# Side-chain swaps in a nanobody against an anti-sigma factor antagonist

Target, an anti-sigma factor antagonist from Streptosporangiaceae (possibly a single domain of it): MTTPLEISVSEHKTVTVITLAGELDIATGDMVRSVVKELVGEGRTRVVIDASPLRFCDASGLEALLDSRAYILSVGGSLRLAGVHGVLALVLDVTGLRDLFVINKTPAESVTALSVTRQLSVV

Starting nanobody, numbered sequentially along the chain: EVQLVESGGGVVQPGRSLRLSCAASGFTISFYGMHWVRQAPGKGLEWIGNIFSRRYIKYNPSLKSLVTISRDDSTNTLYLQMNSLRAEDTAIYYCARGHFSARSNRFRETLSSWGKGTLVTVSS

The two are predicted to dock like this:
Amino acid sequence: MTTPLEISVSEHKTVTVITLAGELDIATGDMVRSVVKELVGEGRTRVVIDASPLRFCDASGLEALLDSRAYILSVGGSLRLAGVHGVLALVLDVTGLRDLFVINKTPAESVTALSVTRQLSVV
Amino acid sequence: EVQLVESGGGVVQPGRSLRLSCAASGFTISFYGMHWVRQAPGKGLEWIGNIFSRRYIKYNPSLKSLVTISRDDSTNTLYLQMNSLRAEDTAIYYCARGHFSARSNRFRETLSSWGKGTLVTVSS
């Protein structure tokens, strides 16, 4: 059995990268929401969504990304999008919602940006 | 549950203006393409225009000078302002939510959720 969306999660110190490969729609959008909820529940609130292997996105898929963004921000976290140069770029341009997201060209750039931390605190 | 409820229709004299409202619930209006469509008695559907954000508003070229579409995100409400109304503007006016999809370099949109409509009658 294959799913229309494969979600990969990788950790880079305090930054978590979620890679979306395939099709983001009503059915698979719930998968993305669930992954984000799990990460936040584990205290992982510095998140990068890498959309470079995304091949399809519809209105429900965009809503899942917006819901995930709102949730992460509500707990004081940070979300960046990376790999926004295919279908997601088209969606964001047409909808006019690009400016809601902080976007880097590559996930590596996003990881670097979120890894620049304040000076370590001694507790 | 997605719901769209139009209001503001009624009988109005020619040359007057009218603003229609579409109250949306069950989704965030600013995340979707929102459309106005009308149907005059005995006629087919006529697309009036849409709004995707404050920057992406499109109109049917034949109606462009007569209508203005706007949106209030705080109340999740879509508006249609119509000016200099004529008898030929008599119609049921619907709001509809677009469902868009993108694959490769192609963007497509269909109208997937509709309100029940509000009747506007322009008569002297």

Every structure and outcome here reflects a computed view of the interface, and none was measured at the bench.

## CDR3 and the target's nonpolar helical surface

Engagement of the target by the Phe107His variant was predicted to wane sharply. In the starting design, Phe107 of the binder's CDR3 loop lay against Leu90 and Val94, nonpolar residues on a target helix. With histidine there, the binder could not be placed on the target with confidence. Histidine keeps a flat ring but is smaller and more polar, and burying its nitrogens without hydrogen-bond partners is costly, so it probably suited this greasy patch poorly. The starting design remained the parent sequence, the best so far and the base for the next swap.

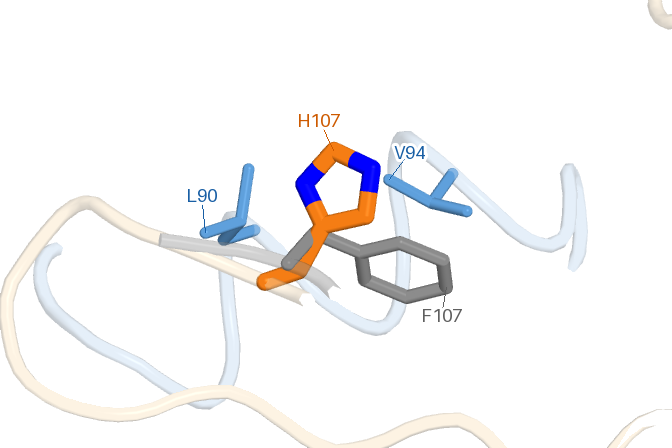
Phe107His beside target Leu90 and Val94, with the old side chain in gray, the new one in orange and the target's residues in blue. Throughout, dashed lines are the polar contacts of just the one model drawn; the text follows the consensus of the predictions, so the two can differ.

The predicted effect of Phe100Asn on binding, judged against the parent sequence, was a large reduction. Binder Phe100, also in CDR3, had nestled among target Asp58, Ala59, Leu62, Val91 and Thr95, while its backbone formed a hydrogen bond with that of Ala59. The asparagine variant gave no reliable complex. A backbone bond does not require any particular side chain, so the likelier problem was that a short, polar amide could not fill the space the ring had occupied. The swap was dropped.

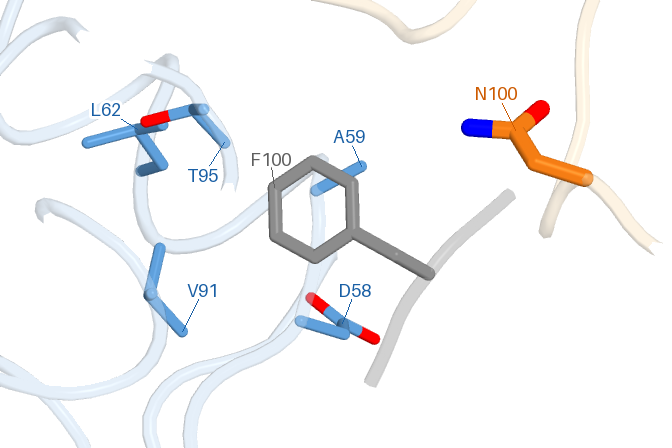
Phe100Asn laid onto the parent's pose, among target Asp58, Ala59, Leu62, Val91 and Thr95.

For the Phe100Tyr variant, the modelled strength of binding grew. Tyrosine kept the same target neighbors as phenylalanine, along with the backbone hydrogen bond to Ala59. The new contacts appeared further along the loop, where binder Ala102 came to rest against target Val87 and Leu90. No hydrogen bond was seen for the added hydroxyl, so the benefit may have come from a small shift in how CDR3 sat. This variant became the parent sequence.

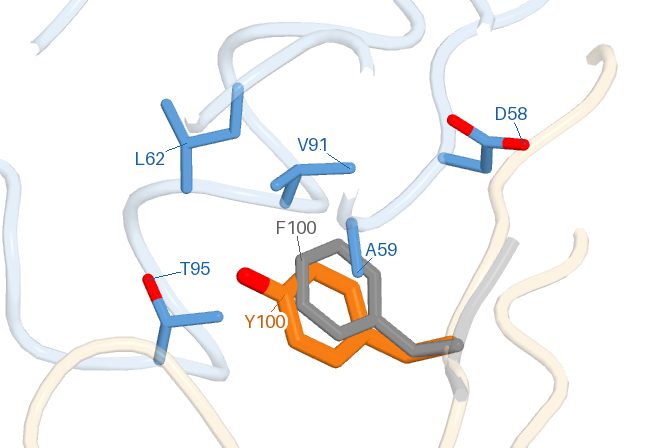
Phe100Tyr among target Asp58, Ala59, Leu62, Val91 and Thr95.

Following Ala102Tyr/Ser104Leu, the nanobody was expected to bind the target far more weakly. Besides touching target Val87 and Leu90, binder Ala102 had made a backbone-to-backbone hydrogen bond with target Cys57. Binder Ser104 had only grazed target Arg55, Val87 and Leu90. No trustworthy arrangement emerged for the variant. Closely paired backbones can leave little room for a large ring, which makes crowding at position 102 plausible, but the leucine may have contributed too. Neither swap was kept.

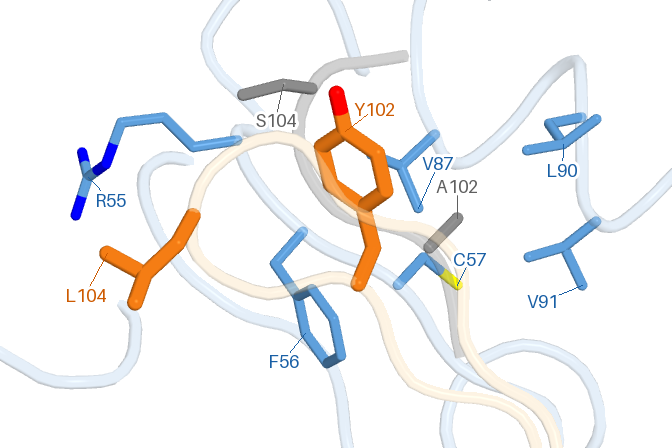
Ala102Tyr/Ser104Leu with target Arg55, Phe56, Cys57, Val87, Leu90 and Val91.

## Salt bridges and the CDR1 and CDR2 contacts

In our computational screen, Arg55Thr/Arg103Tyr was predicted to weaken binding greatly. Both binder arginines had formed salt bridges, Arg55 in CDR2 with target Asp99, and Arg103 in CDR3 with target Glu23. Arg103 had also leaned on target Phe56. Neither threonine nor tyrosine carries a positive charge, and the variant's position on the target was left uncertain. Lost charge pairing is a reasonable explanation, although the cost cannot be divided between the two sites. Both arginines stayed.

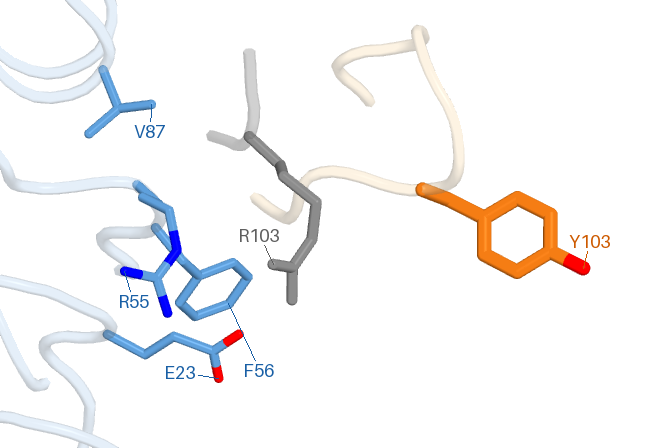
The Arg103Tyr swap laid onto the parent's pose, near target Glu23, Arg55, Phe56 and Val87.

Modelled engagement of the target by the Tyr56Ile/Asn105Gln variant fell steeply. In the parent sequence, binder Tyr56 of CDR2 lay across target Thr95 and Gly96, where a helix gives way to a loop, and binder Asn105 of CDR3 just brushed target Leu90. The variant yielded no dependable structure of the complex. A branched isoleucine might have fitted that turn badly, or the longer glutamine might have disturbed CDR3. The pair was set aside.

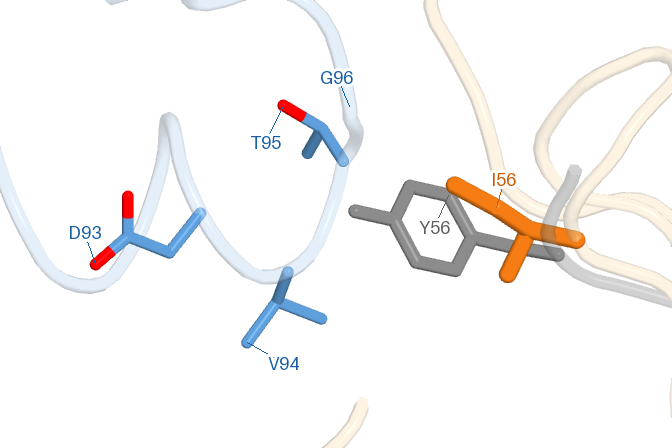
The Tyr56Ile swap laid onto the parent's pose, beside target Asp93, Val94, Thr95 and Gly96.

Judged against the parent sequence, the computed effect of Phe31Tyr/Tyr56Asn on binding was an improvement. In CDR1, binder Phe31 had touched target Leu66, and tyrosine held that contact while also reaching target Glu63. A ring with a polar tip is chemically suited to such a border between nonpolar and charged surface. In CDR2, Asn56 gave up the old ring's contacts with target Thr95 and Gly96 and instead hydrogen-bonded to the backbone of target Val94. Backbone groups near a helix end often have spare bonding capacity that a small amide can use. Either swap could have supplied the gain, and both entered the parent sequence.

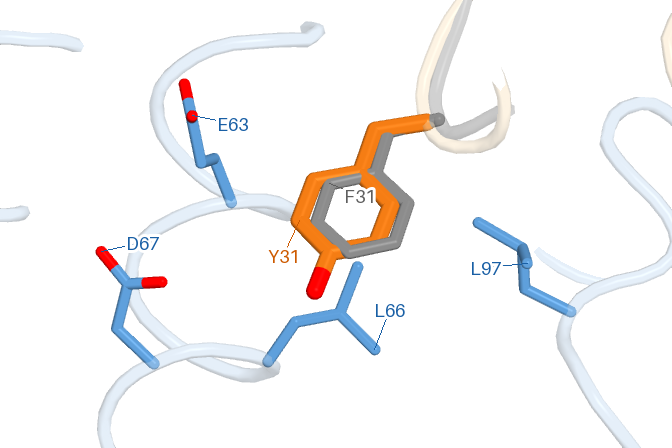
The Phe31Tyr swap with target Glu63, Leu66, Asp67 and Leu97.

## The target's Phe56–Asp58 loop and the binder's periphery

For the Ser101Arg/Arg108Asp variant, predicted binding strength rose. Binder Ser101 had sat against target Phe56 and Asp58, and arginine touched the same residues. Position 108, also in CDR3, had no consistent contact with the target before or after, and binder Tyr100 lost its contact with target Leu62. These contacts do not explain the gain. Arginine can offer a broad surface to an aromatic ring and a favorable charge near an aspartate, but no salt bridge appeared, and an indirect effect of Asp108 remains possible. Both swaps were carried forward.

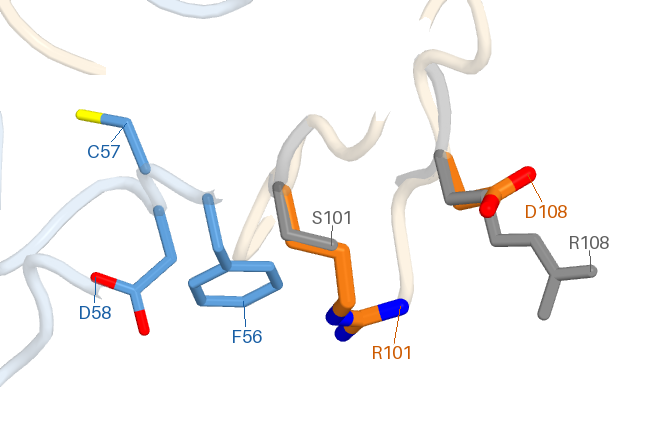
Ser101Arg/Arg108Asp with target Phe56, Cys57 and Asp58.

Following Phe27Glu, the nanobody was predicted to hold the target much more weakly. Neither residue at this CDR1 position made lasting contact with the target, so the interface offers no direct explanation. In many antibody domains, a phenylalanine here tucks inward and supports CDR1. A charged replacement may therefore have unsettled the loop that presents binder Tyr31 and Tyr32. Phe27 was retained.

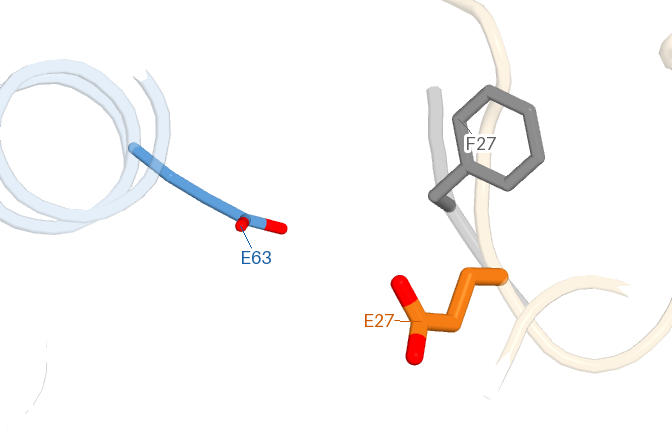
Phe27Glu shown with target Glu63.

## The interface core and its flanking loops

The screen predicted that Asn56Met/Tyr100Ser would weaken binding severely. Methionine lacks the amide with which binder Asn56 could bond to the backbone of target Val94. Serine is far too small to cover the surface that binder Tyr100 had shared with target Asp58, Ala59, Val91 and Thr95. No convincing bound structure was obtained. The result agreed with Phe100Asn in suggesting that position 100 needs a ring, though the methionine may have shared the blame. The parent sequence was unchanged.

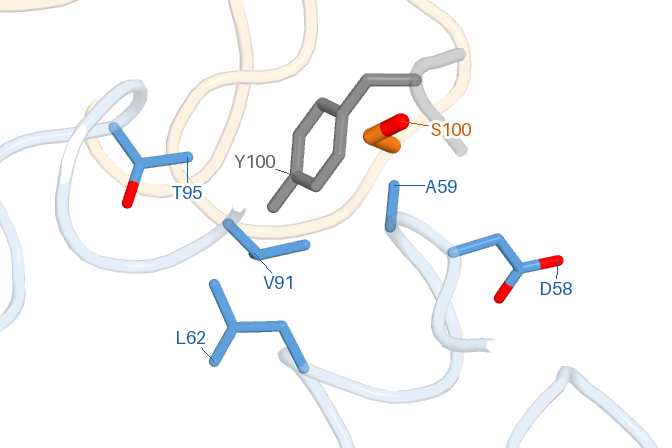
The Tyr100Ser swap laid onto the parent's pose, among target Asp58, Ala59, Leu62, Val91 and Thr95.

Computed engagement of the target by the Tyr31Thr/Arg103Tyr variant dropped a long way. In the current parent sequence, binder Tyr31 rested on target Leu66, while binder Arg103 paired with target Glu23 and lay against Phe56. The variant could not be positioned reliably. Threonine may have been too short to reach the leucine, and tyrosine could not replace the arginine's charge. Arg103Tyr had now appeared in two poorly ranked variants, which casts suspicion on it without isolating its effect. Neither swap was adopted.

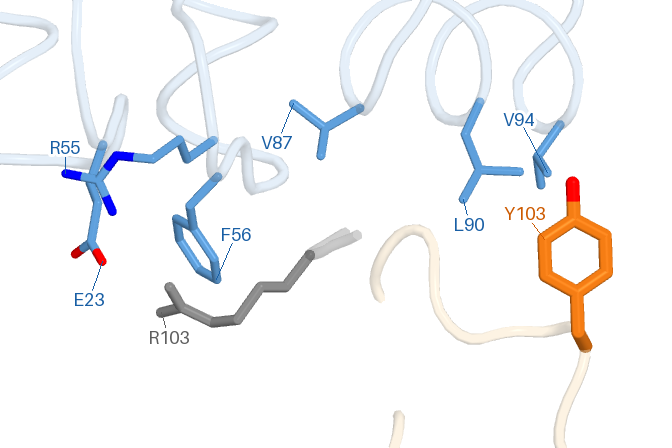
The Arg103Tyr swap laid onto the parent's pose, with target Glu23, Arg55, Phe56, Val87, Leu90 and Val94.

The expected effect of Ser30Leu/Arg101Trp, relative to the parent sequence, was a major loss of binding. Binder Ser30 in CDR1 had made only glancing contact with target Leu97, and binder Arg101 had lain along target Phe56 and Asp58. Larger nonpolar residues might seem natural partners for a leucine and a phenylalanine, yet no well-defined complex resulted. Position 101 had accommodated both a small serine and a long, flexible arginine, so tryptophan's rigid bulk is one possible cause. Leu30 was not tested separately, and both swaps were discarded.

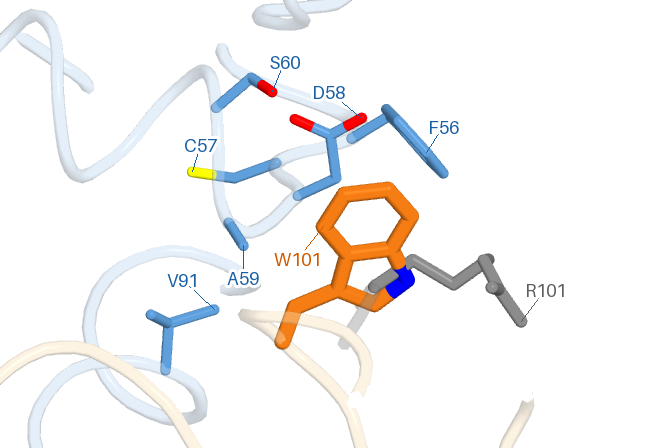
The Arg101Trp swap laid onto the parent's pose, with target Phe56, Cys57, Asp58, Ala59, Ser60 and Val91.

For the Tyr100Trp/Arg103Asn variant, the predicted strength of binding shrank, though less drastically than for the preceding variant. Binder Trp100 preserved the tyrosine's contacts, including the backbone bond to target Ala59, and also reached target Leu62. Binder Asn103 lost the salt bridge to target Glu23 and merely skimmed target Arg55, Phe56, Val87 and Leu90. The contacts point to position 103 as the likelier source of the decline, but they cannot show that tryptophan was harmless. The parent sequence kept Tyr100 and Arg103.

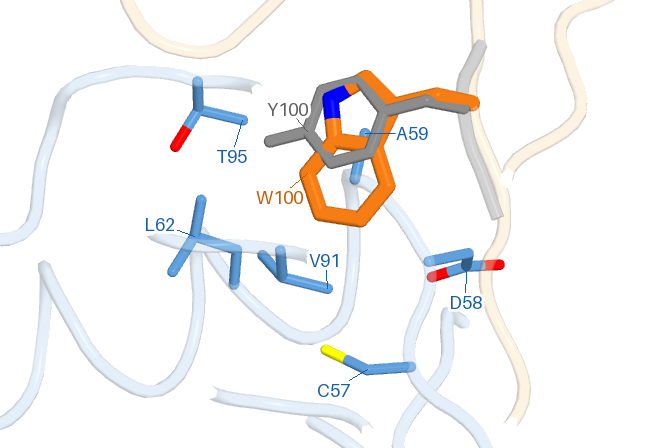
The Tyr100Trp swap among target Cys57, Asp58, Ala59, Leu62, Val91 and Thr95.

In the calculations, His99Gly was predicted to weaken binding greatly. Binder His99, near the start of CDR3, had pressed against target Asp58 and formed a hydrogen bond with it. With glycine, the binding arrangement became uncertain. Because this swap came alone, the loss can be assigned to position 99. Removing the side chain probably cost a polar anchor, and glycine's flexibility may also have loosened the backbone next to Tyr100. Histidine stayed.

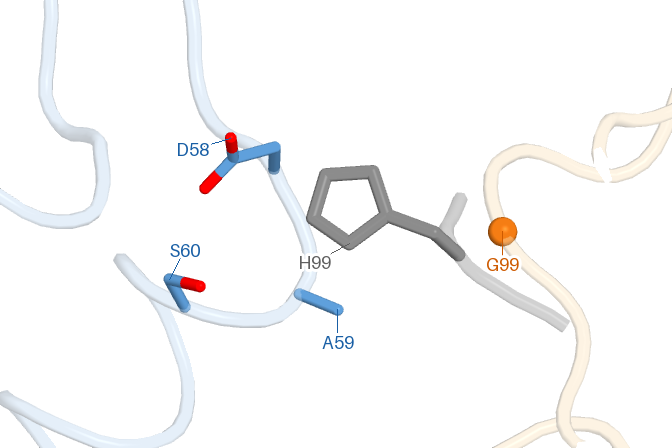
His99Gly laid onto the parent's pose, beside target Asp58, Ala59 and Ser60.

Engagement of the target by the Phe52His/Tyr100Ala variant was modelled as far weaker. Binder Phe52 in CDR2 had covered target Val94 and Thr95, whereas histidine reached only Val94. Binder Ala100 kept the backbone hydrogen bond to target Ala59 but lost all of the ring's packing. Binder Ala102 picked up a contact with target Leu90, which evidently did not compensate. Backbone pairing thus seemed insufficient once the nonpolar contact around it had thinned at both sites. The variant was not carried forward.

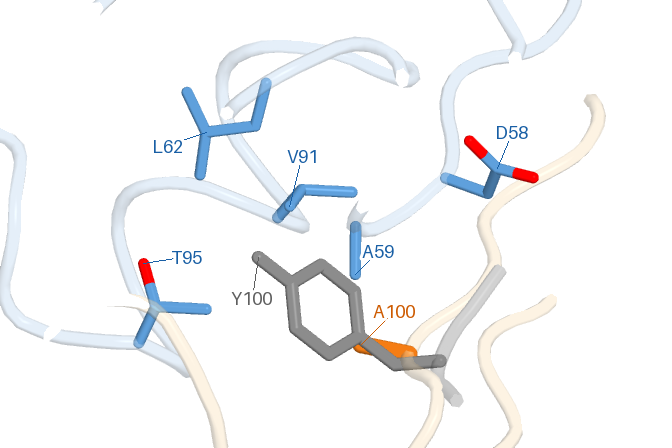
The Tyr100Ala swap among target Asp58, Ala59, Leu62, Val91 and Thr95.

Compared with the parent sequence, the predicted effect of Tyr31Lys/Ser104Tyr on binding was a steep reduction. Binder Lys31 still touched target Leu66. Binder Tyr104 grazed target Arg55 and Val87 as serine had, and lost only a faint contact with Leu90. Such modest changes do not account for so large a drop. A flexible lysine may cover a leucine less effectively than a ring does, or the bulky tyrosine may have strained CDR3. Both swaps were left behind.

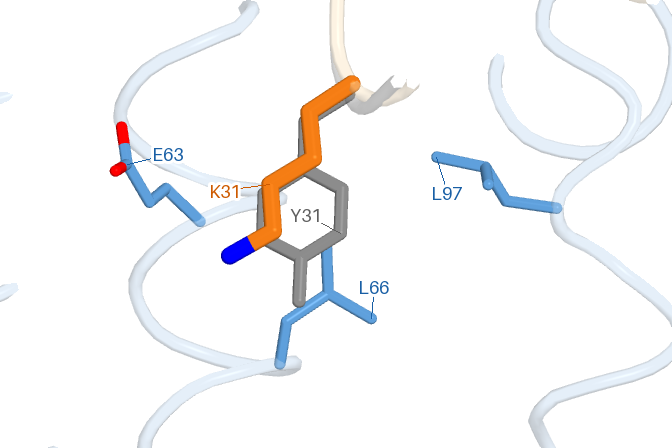
The Tyr31Lys swap with target Glu63, Leu66 and Leu97.

For the Phe52Leu/Asn105Ile variant, computed binding strength fell sharply. Binder Phe52 had lain over target Val94 and Thr95, and binder Asn105 had lightly touched target Leu90. No reliable placement was found after the swaps. Leucine is nonpolar but lacks phenylalanine's broad, flat face, so shape may matter at position 52. Alternatively, isoleucine may have resisted a loop conformation that asparagine adopts easily. The parent sequence stood.

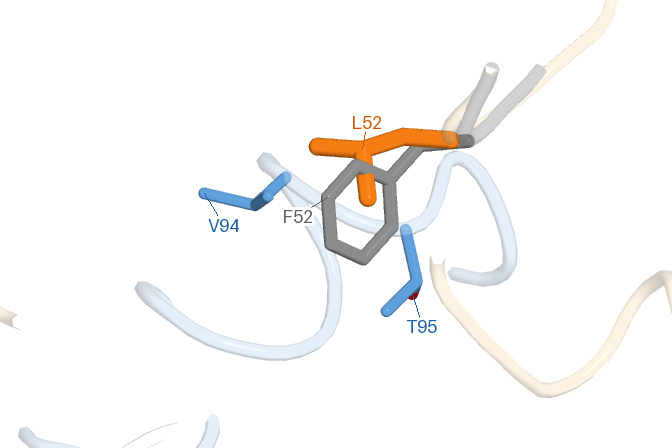
The Phe52Leu swap laid onto the parent's pose, beside target Val94 and Thr95.

## The whole interface

The best design overall was the Phe31Tyr/Tyr56Asn/Phe100Tyr/Ser101Arg/Arg108Asp variant. It was predicted to bind far better than the starting nanobody, and its interface was modelled with confidence.

Its sequence: EVQLVESGGGVVQPGRSLRLSCAASGFTISYYGMHWVRQAPGKGLEWIGNIFSRRNIKYNPSLKSLVTISRDDSTNTLYLQMNSLRAEDTAIYYCARGHYRARSNRFDETLSSWGKGTLVTVSS

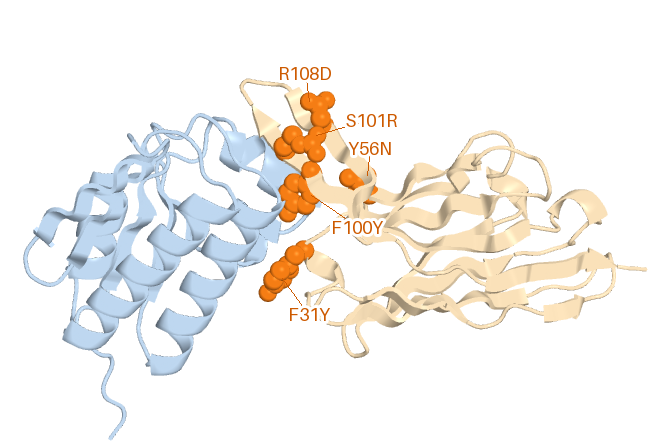
The whole final complex, with the target in pale blue, the binder in pale orange and the side chains that differ from the start as orange spheres.

The predictions favor a binder whose CDR3 follows the target from Phe56 to Ala59, with backbone hydrogen bonds from binder positions 100 and 102. At position 100 they favor an aromatic ring reaching target Val91 and Thr95, with tyrosine ahead of phenylalanine. Single swaps also support binder His99 against target Asp58, a nonpolar ring at binder position 107 over target Leu90, Val91 and Val94, and binder Phe27, despite its lack of steady target contact.

The evidence from paired swaps is less certain. It favors a positive Arg103 facing target Glu23, a small Ala102, and a flexible Arg101 along target Phe56 and Asp58, accompanied by binder Asp108. In the other loops, it favors Tyr31 on target Leu66, Phe52 over target Val94 and Thr95, and Asn56 bonded to the backbone of target Val94. Binder Tyr32 touched target Ala59 and hydrogen-bonded to Glu63, but was never varied.

The predictions argue against putting small or polar residues in place of the rings at binder positions 31, 52, 100 and 107, removing the charge at 103, or introducing one at 27. They also give no encouragement to adding bulk at 102 or at the lightly touching positions 30, 104 and 105, although each of those swaps came with another.